Q: What surface of the target does this nanobody cover?

A: The target is toxin RelG from Methylobacteriaceae. The binder covers a strand near its N-terminus and the arginine-rich helical surface beside it. Every structure and binding outcome here comes from computation, with no experimental measurement behind it.

Q: The target sequence is: MGKDLVFTRAAARTLSRMPRDTEDLIRRKLRQYASDPASLANNVKALKGEGERCRLRIGDWRAVFTIEADRIIVHAVGPRGSIYG

The starting binder is: EVQLVESGGGVVQPGGSLRLSCAASGFTLSESWMYWYRQAAGIERELIAYISDDGDTFYVDSVKGRFTISRDNSENTMYLQMNSLRAEDTGLYYCARDENSDLVYEGSSRGIDHWGQGTLVTVSS

Here is the predicted structure of the unmutated complex.
């Protein structure tokens, strides 16, 4: 069962400024997780001290998100070490 | 009062081009996140592109490389240049604004607070 994929304006802006291939990869993995969380379960960790925030690992990149009943909200995207490093 | 008026739609053959315009009034277009949506018959409005207040752009995969969003701040107008048009591009095209949310909904129009009336694009052989 899929959830809507939603971005903060900050996260959307970050993605728009990436090289096209990198942006496409990150968006594709986020959509994969939103539609089939089990397929990427080993790439997700809960972030201690961050409330309900989780992190998805996408190669050298990380996406920080929260999970709601009908949507996943992506708060930030960045390279390994720059977000929760 | 916020108003958005689309123009430039028409009938074109596959492979053709059209340029749509979105004239804005009641706000400064360059200070807003502005969106283009389209609606084919029997389908919900779908996002196709947006431009941020900083001028960053996004395009969905089905139009990437064929459509270009731009704006003219002195005329308070946003544009959509549509090249290499295909039959599946047929639909009613809307410009839209959302000033009330910090969220971007890539799968729906849930965050939009103002819509234009739409301009019809028909791609037929």
């Amino acid at each position: 069962m899929g959830k809507d994929l939603v971005f903060t304006r900050a996260a959307a802006r970050t993605l728009s400024r990436m090289p096209r291939d990198t942006e496409d990869l990150i968006r594709r993995k986020l959509r994969q997780y939103a539609s089939d969380p089990a397929s990427l379960a080993n790439n997700v960790k809960a972030l201690k001290g961050e409330g309900e925030r989780c992190r998805l690992r996408i190669g050298d990149w990380r996406a920080v998100f929260t999970i709601e009943a009908d949507r996943i909200i992506v708060h930030a995207v960045g390279p390994r070490g720059s977000i929760y490093g | 009062e916020v108003q958005l008026v689309e123009s430039g739609g028409g009938v074109v053959q596959p492979g053709g081009s059209l340029r749509l315009s979105c004239a804005a009034s009641g706000f400064t277009l360059s200070e807003s996140w502005m969106y283009w949506y389209r609606q084919a018959a029997g389908i919900e409005r779908e996002l196709i592109a947006y431009i941020s207040d900083d001028g960053d752009t996004f395009y969905v995969d089905s139009v990437k490389g064929r459509f270009t969003i731009s704006r003219d701040n002195s005329e308070n107008t946003m544009y959509l240049q549509m090249n290499s048009l295909r039959a599946e591009d047929t639909g009613l095209y809307y410009c839209a604004r959302d000033e009330n949310s910090d969220l971007v909904y890539e799968g729906s129009s849930r965050g939009i607070d103002h819509w234009g009336q739409g301009t019809l694009v028909t791609v037929s052989s």

How are they numbered?

A: Sequentially along each chain, without an antibody numbering scheme.

Q: The first trial combines Asp56Tyr and Phe58His in CDR2 with Val104Ile in CDR3. Does the binder gain or lose predicted affinity?

A: Neither; it is about unchanged, so the start remains the running best. Binder position 56 trades its salt bridge with target Arg17 for hydrogen bonds to target Glu23 and the Ser16 backbone. His58 still rests against target Arg27, and Ile104 keeps valine's contacts. Individual effects could be small or could cancel.

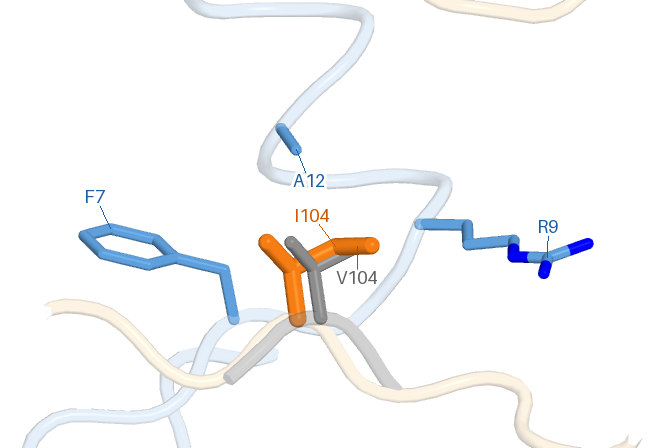
Val104Ile, with the old side chain gray, the new one orange, and target Phe7, Arg9 and Ala12 blue. In every panel, a dashed line is a polar contact in that particular model; the text counts only contacts that most of the models share.

Q: Is the binder predicted to be worse after Ser52Asp, Phe58Tyr and Val104Ile?

A: No, it is expected to bind about the same, and the edits are dropped. In CDR2, Asp52 only grazes target Arg13, Tyr58 stays against target Arg27, and Asp56 stops packing against target Arg17. Ile104 again keeps the backbone hydrogen bond with target Phe7, suggesting that isoleucine is tolerated.

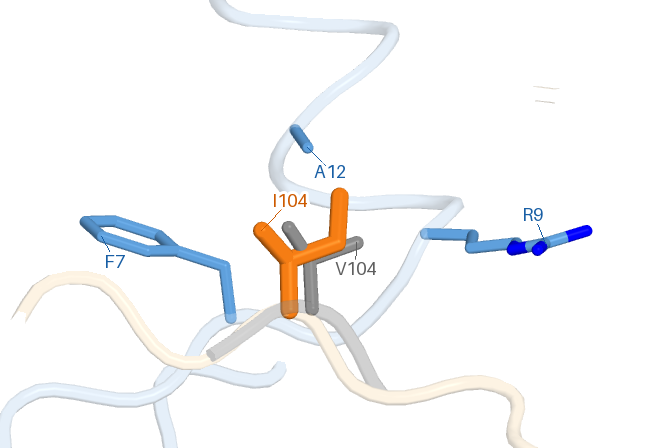
Val104Ile beside target Phe7, Arg9 and Ala12.

Q: Is Tyr105Ile, in CDR3, a gain or a loss for modelled binding?

A: Seemingly a large loss. Isoleucine still touches target Val6 but cannot make tyrosine's hydrogen bond to target Arg71, and binder Val104 loses its packing against target Arg9. Tyrosine's reach and hydroxyl probably help seat the loop. Tyr105 stays.

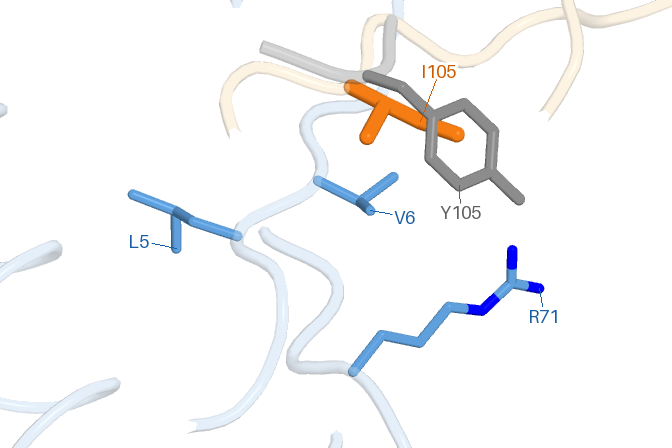
Tyr105Ile with target Leu5, Val6 and Arg71.

Q: Does Asn100Gly, also in CDR3, weaken or strengthen the predicted association?

A: It strengthens it, giving a new running best. Asparagine has no steady target contact, and glycine only brushes target Arg9. Nearby, however, binder Asp98 exchanges a backbone hydrogen bond to that arginine for a salt bridge. Glycine may let the loop settle into a shape that pairs the charges.

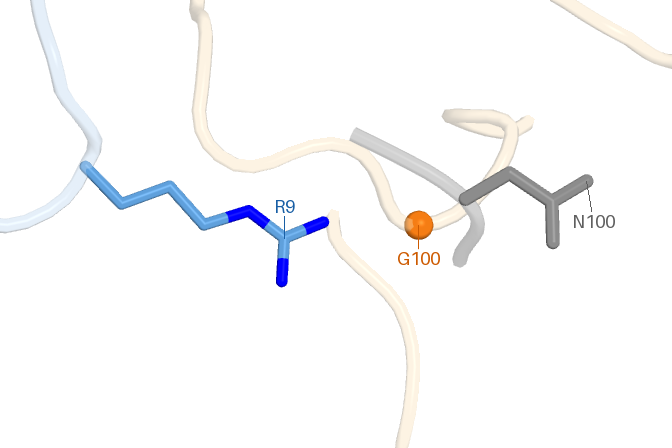
Asn100Gly near target Arg9.

Q: With Asp54Glu and Phe58Tyr in CDR2 and Glu106Ile in CDR3, which way does computed binding move?

A: Upward, and all three edits are carried forward. The longer Glu54 keeps the salt bridges to target Arg13 and Arg17 and adds packing against Arg13. Ile106 gives up a salt bridge to target Arg27 but stays against target Phe7, while Tyr58 keeps phenylalanine's contact. Elsewhere, binder Val104 gains packing against target Phe7 and Ala12, and binder Arg110 loses its salt bridge to target Asp4. Closer packing may outweigh the lost charge pairs, but no single edit can be credited.

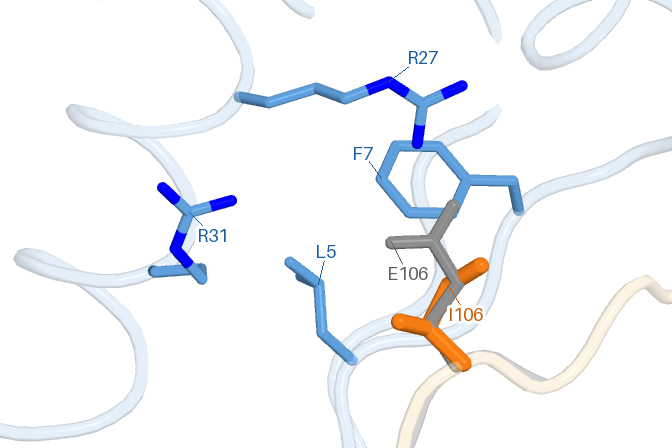
Glu106Ile among target Leu5, Phe7, Arg27 and Arg31.

Q: After the reversal Tyr58Phe, is the binder expected to attach better?

A: No, about as before, so Tyr58 stays. Either ring lies against target Arg27. The hydroxyl seems dispensable, which suggests that the preceding gain owes more to the other edits.

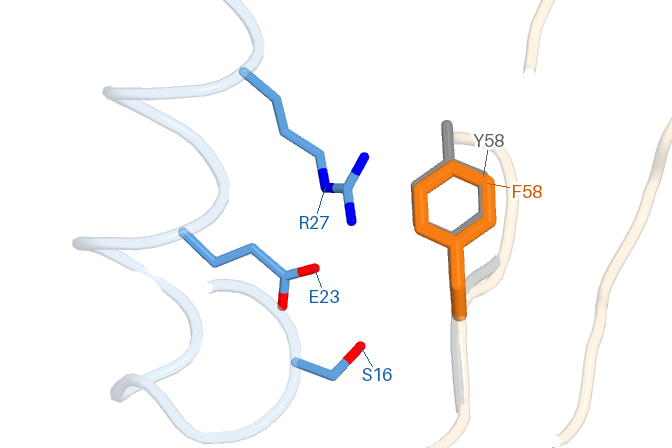
Tyr58Phe with target Ser16, Glu23 and Arg27.

Q: Does the Val104Glu variant gain or lose affinity?

A: It loses predicted affinity heavily and is discarded. Valine pairs its backbone with target Phe7 and nestles among target Phe7, Arg9 and Ala12. The variant has no reliable bound arrangement to inspect, but burying a charge in that snug spot is plausibly costly, even near an arginine.

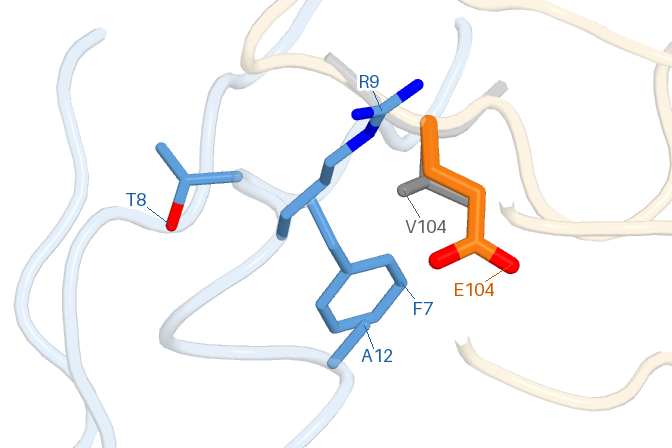
Val104Glu with target Phe7, Thr8, Arg9 and Ala12.

Q: Is the binder worse than the running best after Trp33Ile, Asp56Glu and Ile106Glu?

A: Yes, far worse in the prediction, so none is kept. In the running best, Trp33 of CDR1 spreads over target Arg9, Ala12 and Arg13, Asp56 pairs with target Arg17, and Ile106 meets target Phe7. The variant cannot be placed with confidence. Losing the broad indole is a plausible cause, but the edits are not separated.

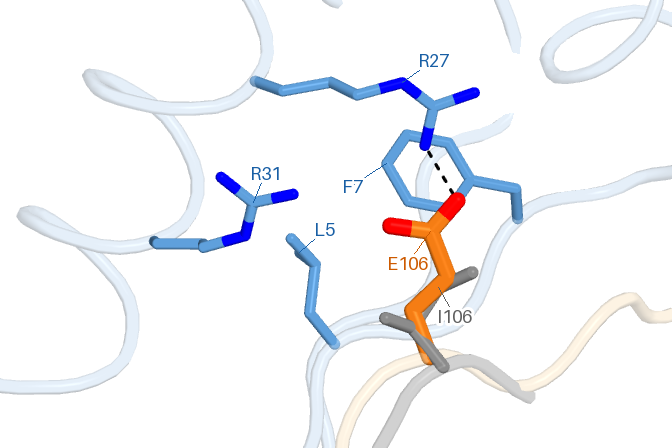
Ile106Glu with target Leu5, Phe7, Arg27 and Arg31.

Q: Is Arg110Lys, in CDR3, a predicted gain or loss?

A: Seemingly a wash, and Arg110 stays. Lysine keeps the salt bridge to target Asp70, adds another to target Asp4 and avoids the like charge of target Arg71. These changes look favorable, so the contacts do not explain the flat result.

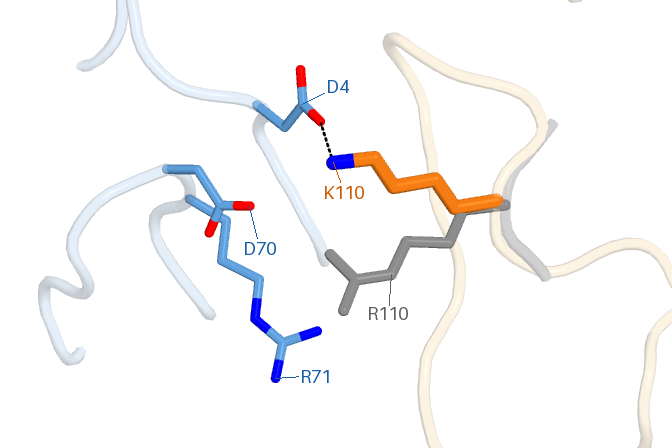
Arg110Lys near target Asp4, Asp70 and Arg71.

Q: Does Val104Phe weaken or strengthen the modelled association?

A: It weakens it greatly, so valine remains. Phenylalanine only skims target Arg9, losing valine's packing and the backbone bond to target Phe7. Binder Asp102 swaps its backbone bond with target Arg9 for a salt bridge, and binder Tyr105 picks up target Phe7 and Thr8. The ring appears too bulky, pushing the loop out of alignment with the target strand.

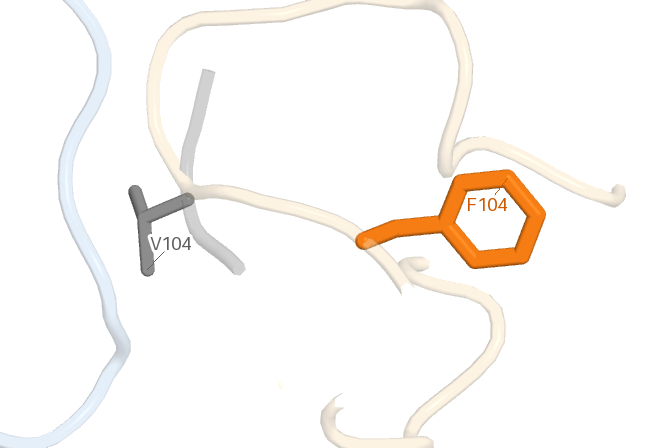
Val104Phe, with the old binder laid onto the new pose.

Q: For Tyr50Thr, in CDR2, what is the direction of any change?

A: Steeply downward for predicted binding, so Tyr50 is retained. Tyrosine makes only glancing contact with target Ala12, Ser16 and Arg27, yet the variant has no dependable placement. Such light contacts do not explain the loss; the ring may support the neighboring binder loops.

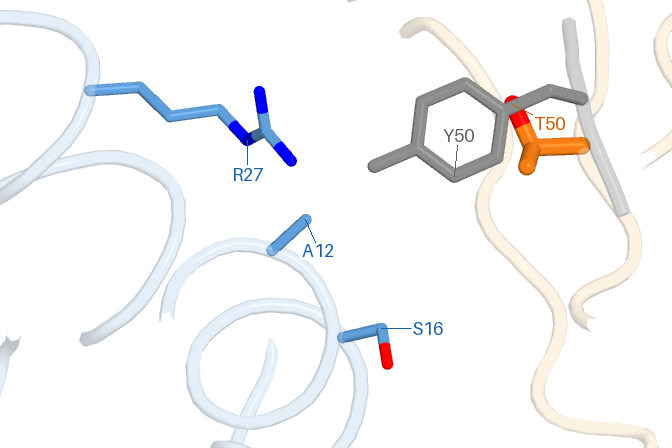
Tyr50Thr with target Ala12, Ser16 and Arg27.

Q: After Val104Ser, is the binder expected to attach better?

A: No, far less well, and the edit is dropped. Serine hardly reaches target Phe7, Thr8 and Arg9, and the backbone bond to Phe7 disappears. Binder Leu103 also comes away from target Val6 and Thr8. New contacts from binder Tyr50 and Tyr105 do not compensate. Serine is probably too small and polar to anchor this stretch.

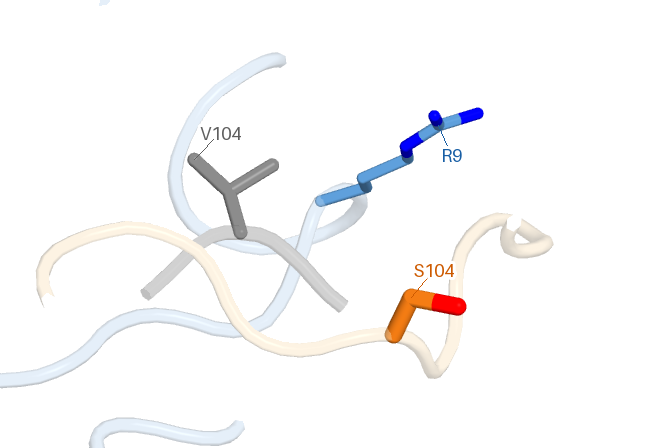
Val104Ser near target Arg9, with the old binder laid onto the new pose.

Q: Does combining Tyr58Ile, Asp102Tyr and Ile106Pro gain or lose affinity?

A: It loses a great deal of predicted affinity, and the running best stands. Beforehand, binder Tyr58 leans on target Arg27, while Asp102 and Ile106 pair backbones with target Arg9 and Leu5, respectively. Afterward, no trustworthy complex emerges. Proline lacks an amide hydrogen and could disrupt strand pairing, though either other edit could contribute.

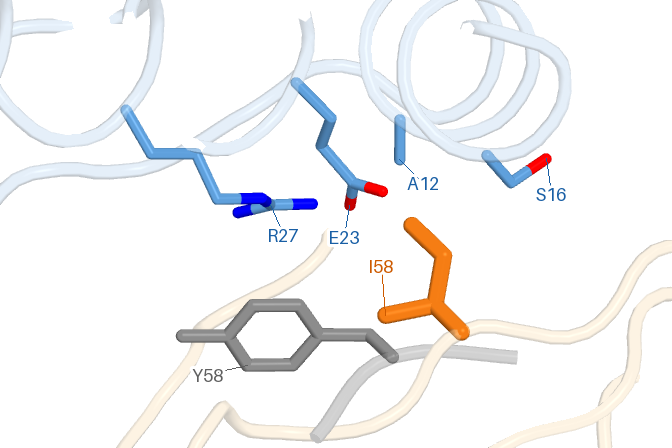
Tyr58Ile with target Ala12, Ser16, Glu23 and Arg27.

Q: Is the binder worse after Gly100Pro?

A: Yes, it is predicted to bind worse, so glycine stays. The light touch on target Arg9 goes, and binder Val104 stops packing against target Phe7. Proline's rigid backbone may distort the loop several residues away.

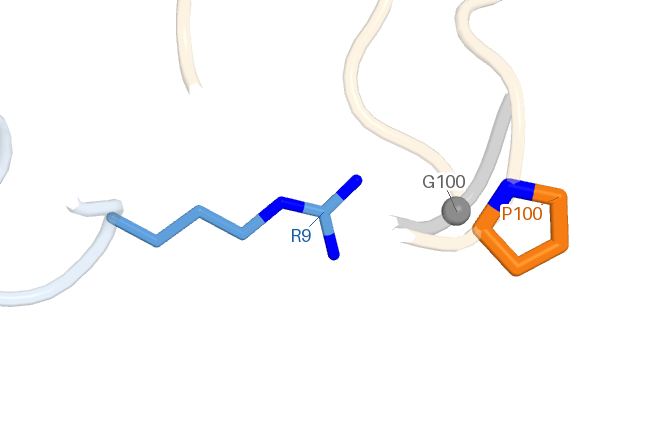
Gly100Pro near target Arg9.

Q: Is Gly100Asp a gain or a loss for computed binding?

A: Seemingly a loss, and it is not kept. Aspartate makes no steady contact despite the nearby target Arg9, and binder Val104 again loses its packing against target Phe7. Asparagine, proline and aspartate all trail glycine, suggesting that the loop benefits from glycine's small size or backbone freedom.

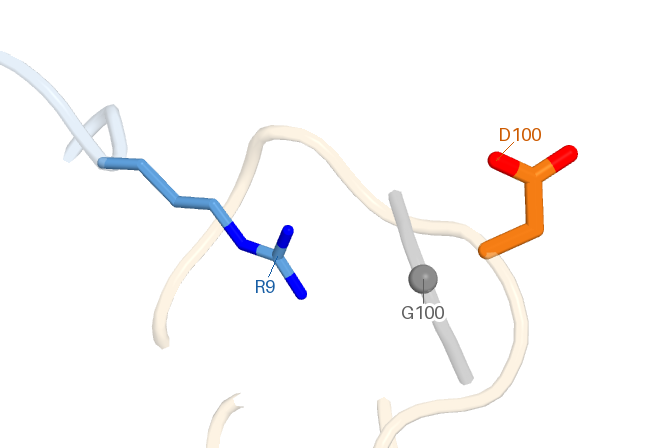
Gly100Asp near target Arg9.

Q: Does Gly107Asp, in CDR3, weaken or strengthen the predicted association?

A: It strengthens it, and the variant becomes the running best. Glycine scarcely meets target Asp4 and Leu5. Aspartate forms a salt bridge with target Arg31, hydrogen-bonds to the Leu5 backbone and rests against Asp4, while binder Ile106 gains packing against Leu5. These additions apparently outweigh the like charge of Asp4.

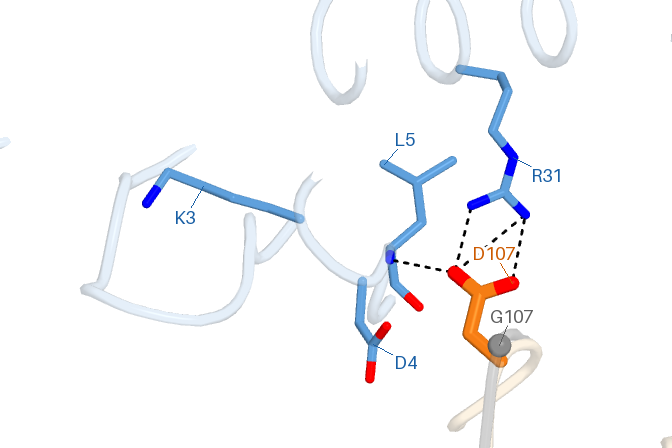
Gly107Asp with target Lys3, Asp4, Leu5 and Arg31.

Q: Which design is best overall?

A: The one carrying Asp54Glu, Phe58Tyr, Asn100Gly, Glu106Ile and Gly107Asp. It is predicted to bind far better than the start, with a confidently modelled interface.

Its sequence is: EVQLVESGGGVVQPGGSLRLSCAASGFTLSESWMYWYRQAAGIERELIAYISDEGDTYYVDSVKGRFTISRDNSENTMYLQMNSLRAEDTGLYYCARDEGSDLVYIDSSRGIDHWGQGTLVTVSS

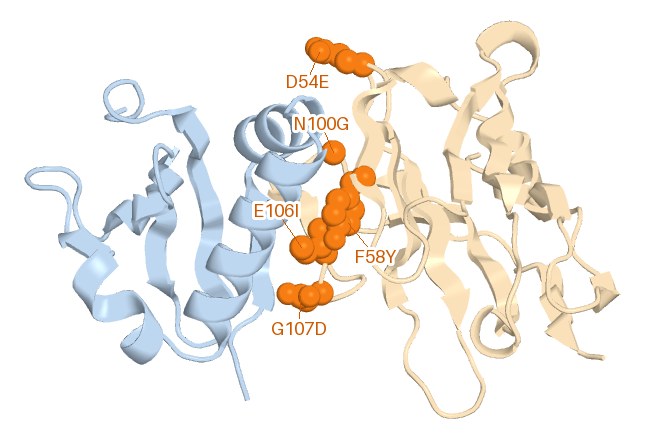
The whole final complex, with the target pale blue, the binder pale orange and side chains that differ from the start as orange spheres.

Q: What does this target want from a binder?

A: The predictions favor a CDR3 that lies along the target strand from Leu5 to Arg9, held by backbone hydrogen bonds and nonpolar packing. On the binder, that means glycine at 100, a medium-sized branched hydrophobic residue at 104, tyrosine at 105 and aspartate at 107, facing target Arg31. Ile106 and Glu54 fit well, though their benefit is seen only in combination.

Over the target helices, the favored design sets acidic residues at 53, 54 and 56 against target Arg13 and Arg17. It keeps Trp33 and Tyr50, and accepts either tyrosine or phenylalanine at 58.

The predictions argue against a charged, bulky aromatic or small polar residue at 104, against shrinking Tyr50 or Tyr105, and against proline or aspartate at 100. Even on this arginine-rich surface, added negative charge seems useful only where it reaches a partner without disturbing the loop's fit.